Researcher: The target is the DH domain of mouse ECT2: ARWQVAKELYQTESNYVNILATIIQLFQVPLEEEGQRGGPILAPEEIKTIFGSIPDIFDVHMKIKDDLEDLIANWDESRSIGDIFLKYAKDLVKTYPPFVNFFEMSKEMIIKCEKQKPRFHAFLKINQAKPECGRQSLVELLIRPVQRLPSVALLLNDLKKHTADENPDKSTLEKAIGSLKEVMTHINED

The starting minibinder, 64 residues long, is: RSLMQMLMEILEFAERRLDEIGEEAEENGEDEDVTEAKHYALRSRMLRFMDNMEDDSDVDEFLQ

This is the structural model for those sequences.
Amino acid sequence: ARWQVAKELYQTESNYVNILATIIQLFQVPLEEEGQRGGPILAPEEIKTIFGSIPDIFDVHMKIKDDLEDLIANWDESRSIGDIFLKYAKDLVKTYPPFVNFFEMSKEMIIKCEKQKPRFHAFLKINQAKPECGRQSLVELLIRPVQRLPSVALLLNDLKKHTADENPDKSTLEKAIGSLKEVMTHINED
Amino acid sequence: RSLMQMLMEILEFAERRLDEIGEEAEENGEDEDVTEAKHYALRSRMLRFMDNMEDDSDVDEFLQ
Repeated sequence: ARWQVAKELYQTESNYVNILATIIQLFQVPLEEEGQRGGPILAPEEIKTIFGSIPDIFDVHMKIKDDLEDLIANWDESRSIGDIFLKYAKDLVKTYPPFVNFFEMSKEMIIKCEKQKPRFHAFLKINQAKPECGRQSLVELLIRPVQRLPSVALLLNDLKKHTADENPDKSTLEKAIGSLKEVMTHINED
Repeated sequence: RSLMQMLMEILEFAERRLDEIGEEAEENGEDEDVTEAKHYALRSRMLRFMDNMEDDSDVDEFLQ
């Protein structure tokens, strides 16, 4: 059971990293590309408002995914899943609040730019049709970071319930869950 | 209420439900496989709800 929950945590993390990669590669990078025919589709300020700290969040979660992959591949009951999330707790505190606190402004900027700029409207229509988006709009992809922290906390709670009291990871998981809740509380206080 | 605040309330609800499932299983001598299935069902339900919630009224209905 502990192994099964840990495997689900890895699988959902891998999927989340793929979603972040899609946002960056299909939307952010092409909009930032210099030398666009007809000039830039969006101003640098507009791009920054839309995407915020997504690349920083992606970098943290790539590291989490790699650590989880190694743990799953070299599974041992003494391996700590809680330590992985504690290791990156400071990075999560730093990267998530700037994005989540400004998510509504990101959404409003996308809507505004789509109405005002025909080239951006066409850009979205073309890229959202690509299979990497899984029939999701850019706005629907951008909500995923808002959902990820509570989802991880839930998975860690379930993992803790499947972890023996004498396993050191049980107390480490409790600390990791607390750390994630601190990030979420910090966001709510803003 | 912010979106993150609503998600935290859902998380707290789920945490209480996990505790209750464990307590009931211990009291009733429940088979581990049954308890594990209940955990999985709760987790799946909570994750689906988080993905689909839109506003305060959805959260209030769910928590009833």

Where do they meet?

Modeller: On a largely helical patch. Binder helix 1 lays L3, M4, L7, M8 and L11 across a hydrophobic surface that includes target V146, P150, L154 and M184. Helix 2 adds M46, L47 and M50, while its R43 forms salt bridges with target E8 and D158. Every structure and outcome here is computed, and none is measured.

Researcher: Do you estimate that G22→L with M53→V strengthens, weakens or preserves binding?

Modeller: Strengthens, by this estimate. G22, in helix 1, has no steady contact, whereas leucine rests against target K161. Loop residue 53 goes from no steady contact to grazing target I143, and K161 trades its salt bridge from binder D19 to E36. Either swap could be responsible. Both enter the incumbent, our best design so far.

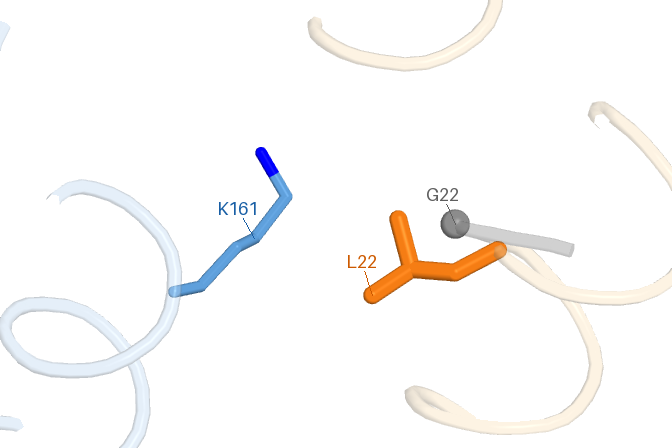
G22→L beside target K161, with the old side chain gray, the new one orange and target residues blue. The close-ups each come from a single predicted structure, whose polar contacts are dashed; some don't hold up in repeat predictions, and the text doesn't count them.

Researcher: D51→L: keep or toss, binding-wise?

Modeller: Toss; predicted binding worsens sharply. D51, in helix 2, makes a backbone hydrogen bond with target Q147, and the leucine variant cannot be placed reliably. A small polar residue may suit the local geometry better.

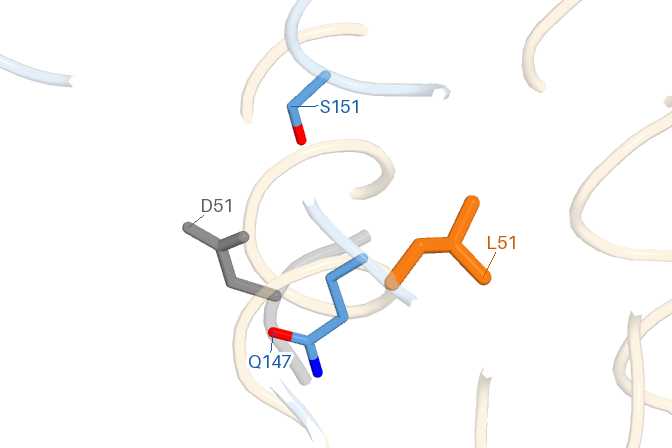
D51→L overlaid on the earlier pose, with target Q147 and S151.

Researcher: Does E36→P help or hurt?

Modeller: Hurts, in the prediction. E36 pairs with target K161 and hydrogen-bonds to target H162. With proline the pose becomes uncertain, plausibly because it removes the charge and strains helix 2.

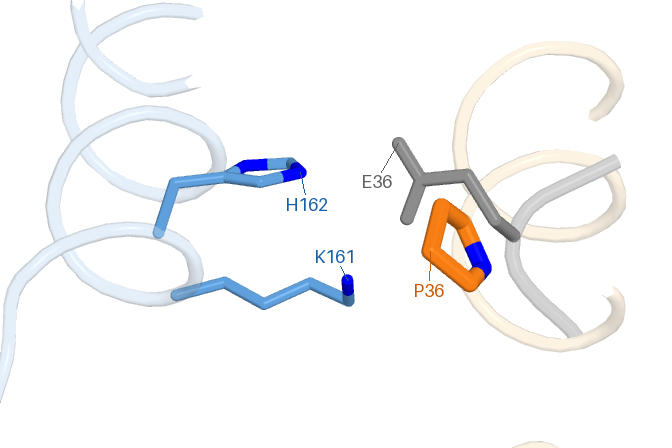
E36→P overlaid on the earlier pose, with target K161 and H162.

Researcher: Does R43→K disrupt association with the target?

Modeller: No, modelled association is about the same. Lysine retains the salt bridges to target E8 and D158, leaning on D158 where arginine meets target L154, though binder E36 loses its bridge. Positive charge seems to be what counts. R43 stays.

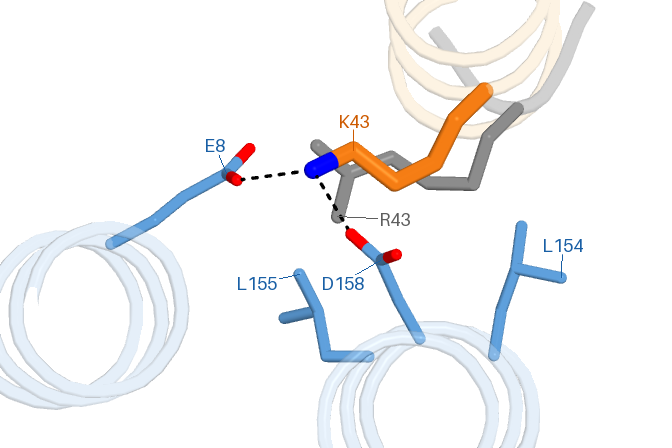
R43→K among target E8, L154, L155 and D158.

Researcher: Would Q5→K strengthen, weaken or preserve binding?

Modeller: Roughly preserve it, by this estimate. This helix 1 residue stops packing against target N188 but retains the backbone hydrogen bond, which needs no particular side chain. The incumbent stands.

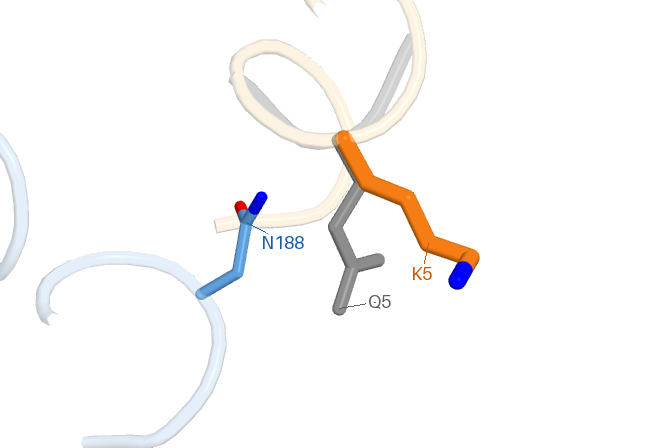
Q5→K next to target N188.

Researcher: And Q5→R, keep or toss?

Modeller: Either; expected binding hardly moves. Arginine also holds only the backbone bond to target N188, suggesting that glutamine's packing adds little. Q5 remains.

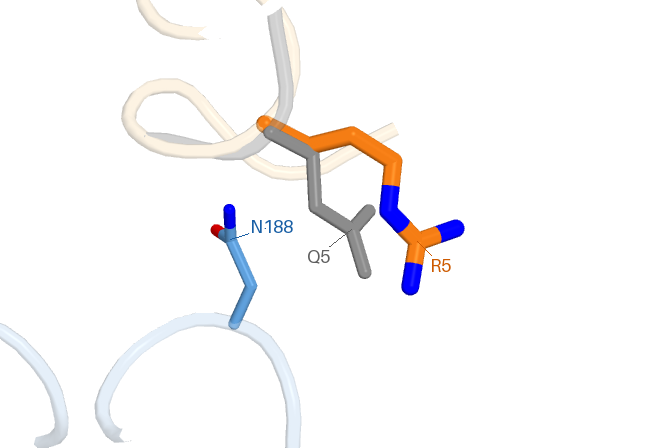
Q5→R next to target N188.

Researcher: Does M4→Y with M8→H help or hurt?

Modeller: Hurts badly, as modelled. M4 nestles among target V100, V146, P150, M184, I187 and N188, and M8 lies against M184. The variant has no dependable pose. Polar groups on rigid rings may fit this greasy surface poorly, but neither swap can be blamed individually.

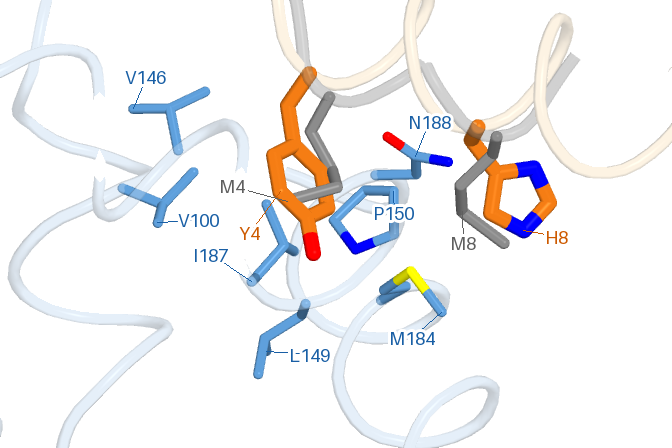
M4→Y and M8→H with target V100, V146, L149, P150, M184, I187 and N188.

Researcher: Does M4→F with L18→G disrupt association?

Modeller: No, predicted association improves, making this the incumbent. Phenylalanine, also nonpolar, reaches the same target residues as methionine. In helix 1, L18 only brushes target L154, and glycine only brushes target K161. Binder D19 regains its bridge to K161, and E36 and H39 gain packing on target A1 and H162 respectively. Meanwhile, binder L3 loses target I143, and Q5 loses target N188. This comparison alone cannot divide the credit.

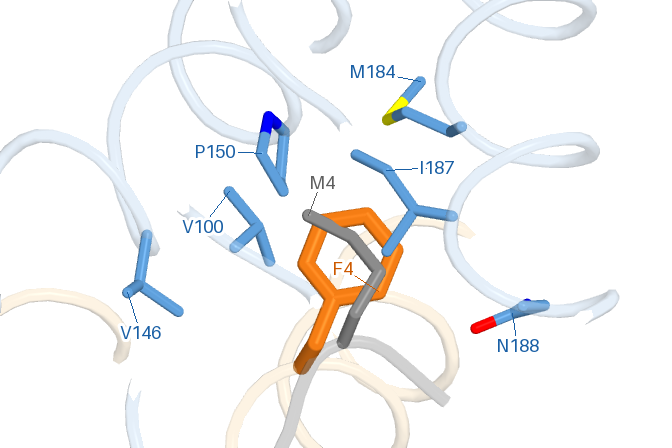
M4→F among target V100, V146, P150, M184, I187 and N188.

Researcher: What is your estimate for M50→T: stronger, weaker or unchanged?

Modeller: Much weaker, by this estimate. M50 reaches from helix 2 across target P150, S151 and L154, and with threonine no convincing pose emerges. A short, polar, branched side chain probably cannot cover that patch.

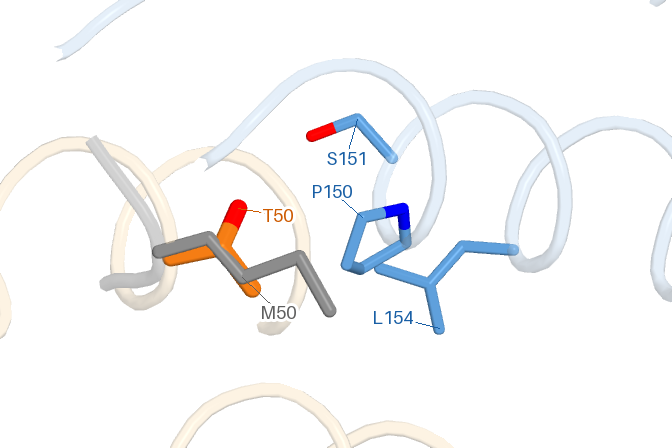
M50→T with target P150, S151 and L154.

Researcher: L22→Y: keep or toss?

Modeller: Toss; computed binding worsens. Both residues lie against target K161, but binder H39 shifts its packing from target H162 to D158, where it adds a hydrogen bond. Binder A14 and E36 lose target L154 and A1 respectively. The bulkier ring may displace its neighbours.

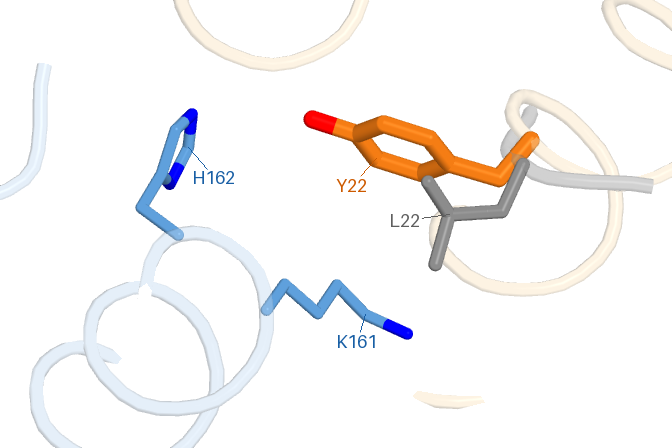
L22→Y beside target K161 and H162.

Researcher: Does F4→M help or hurt?

Modeller: Helps, the prediction says, and this becomes the incumbent. Methionine gives up target V100, but binder S2 and Q5 engage target N188, and L3 returns to target I143. A flexible chain may let this end settle better. The result also differs from the first variant only by L18→G, so that swap is favorable in itself, though its contacts don't explain why.

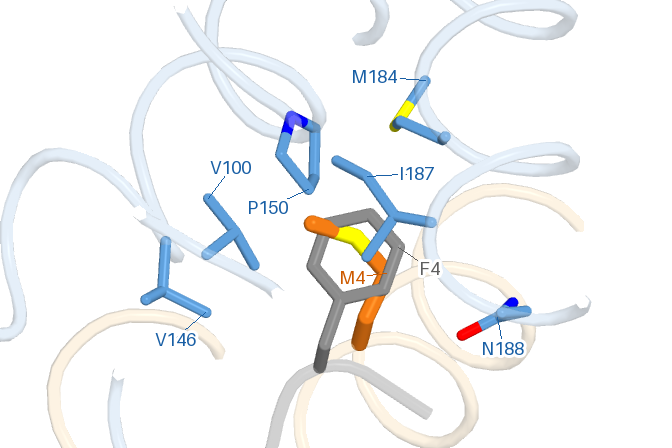
F4→M among target V100, V146, P150, M184, I187 and N188.

Researcher: Does L7→I with M8→F disrupt association?

Modeller: Yes, modelled association is severely disrupted. L7 touches target V146, Q147 and P150, while isoleucine reaches only P150. F8 keeps target M184 and adds T185, and binder L11 also gains M184. However, binder L3 loses target I143, and M4 loses target V146 and P150. The altered shapes may tilt helix 1, through either swap or both.

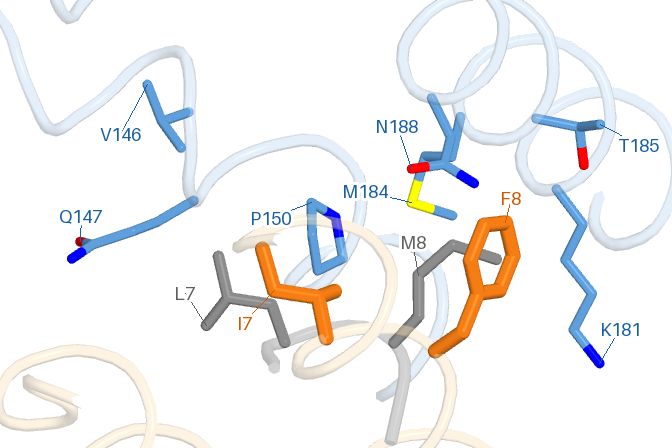
L7→I and M8→F with target V146, Q147, P150, K181, M184, T185 and N188.

Researcher: Would H39→M strengthen, weaken or preserve binding?

Modeller: Preserve it, near enough, by this estimate. H39, in helix 2, rests on target K161 and hydrogen-bonds to target H162. Methionine merely skims those and target D158, so the bond appears dispensable. The incumbent is unchanged.

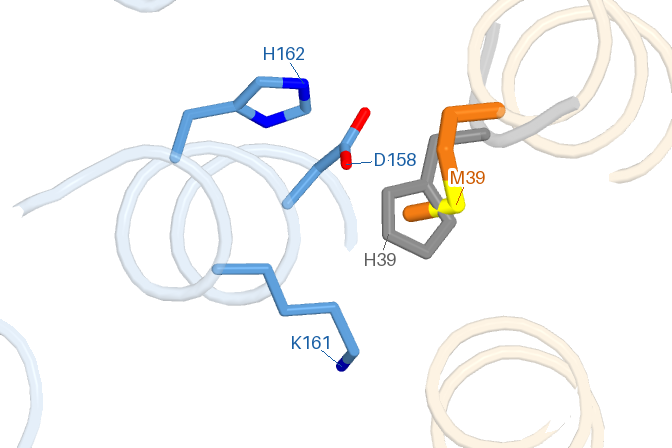
H39→M near target D158, K161 and H162.

Researcher: Q5→L with M8→V: keep or toss?

Modeller: Toss; predicted binding falls steeply. Both positions hold their contacts, with target N188 and M184 respectively. The losses lie elsewhere: binder A14 and L47 leave target L154 and L155, and binder D51 loses its bond to target Q147. Since position 5 tolerates other residues, I suspect valine, which is short and a poorer helix former, but it isn't isolated.

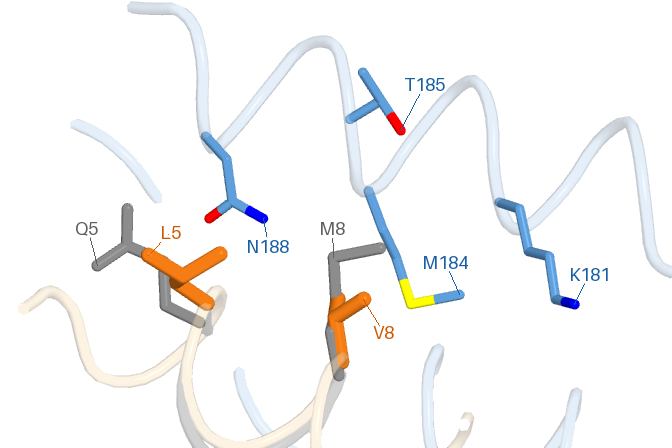
Q5→L and M8→V with target K181, M184, T185 and N188.

Researcher: Does M46→S help or hurt?

Modeller: Helps, as computed, so it joins the incumbent. M46 presses on target L154, which serine scarcely reaches. Binder M50 gains target S151, while A14 loses target L154 and E15 loses its hydrogen bond to target N157. Less bulk may let helix 2 sit better, though the contacts don't establish that.

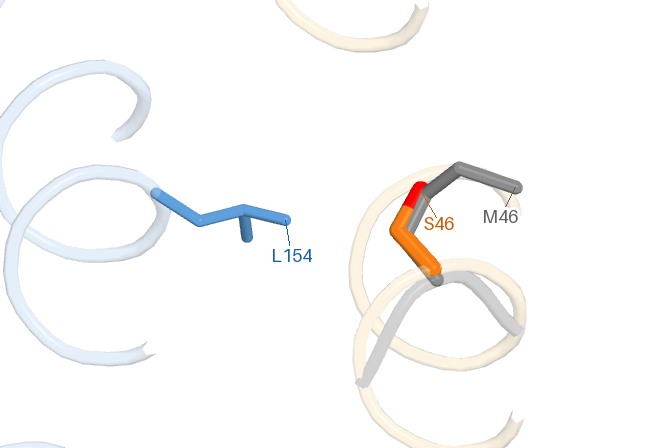
M46→S beside target L154.

Researcher: On this background, does H39→M disrupt association?

Modeller: No, it is predicted to promote it, and the swap is kept. Histidine's packing on target K161 and H162, and its bond to H162, give way to glancing contacts with those and target D158. This time binder E36 gains a hydrogen bond to H162, while R43 leaves target L154. That replacement bond may explain why a swap that is neutral alongside M46 helps alongside S46.

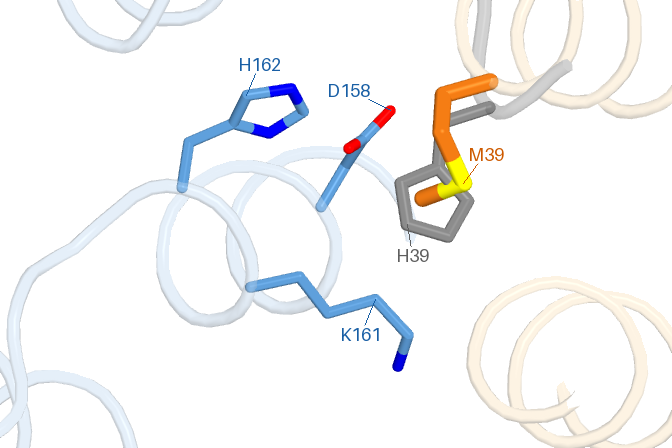
H39→M with target D158, K161 and H162.

Researcher: Which design is best overall?

Modeller: The one carrying L18→G, G22→L, H39→M, M46→S and M53→V. Its predicted binding is far better than the start's, and its interface is modelled with confidence. Its sequence is: RSLMQMLMEILEFAERRGDEILEEAEENGEDEDVTEAKMYALRSRSLRFMDNVEDDSDVDEFLQ

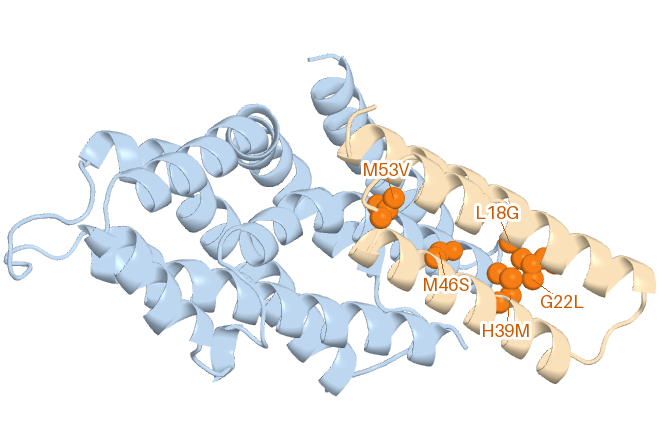
The final complex, with the target pale blue, the binder pale orange and side chains that differ from the start as orange spheres.

Researcher: So what does this target want from a binder?

Modeller: The predictions favor a closely fitted nonpolar core: binder M4, L7 and M8 over target V146, P150 and M184, and a long hydrophobic residue at 50 spanning target P150, S151 and L154. Around it, they favor a positive charge at binder 43 for target E8 and D158, glutamate at 36 near target H162, aspartate at 51 by target Q147, and leucine over tyrosine at 22 against target K161.

Small residues suit binder 18 and 46, methionine suits 39 once S46 is present, and position 5 accepts lysine or arginine. The predictions argue against proline at 36, threonine at 50 and leucine at 51. They also caution against rings or beta-branched residues at 7 and 8, although that evidence comes entirely from paired swaps.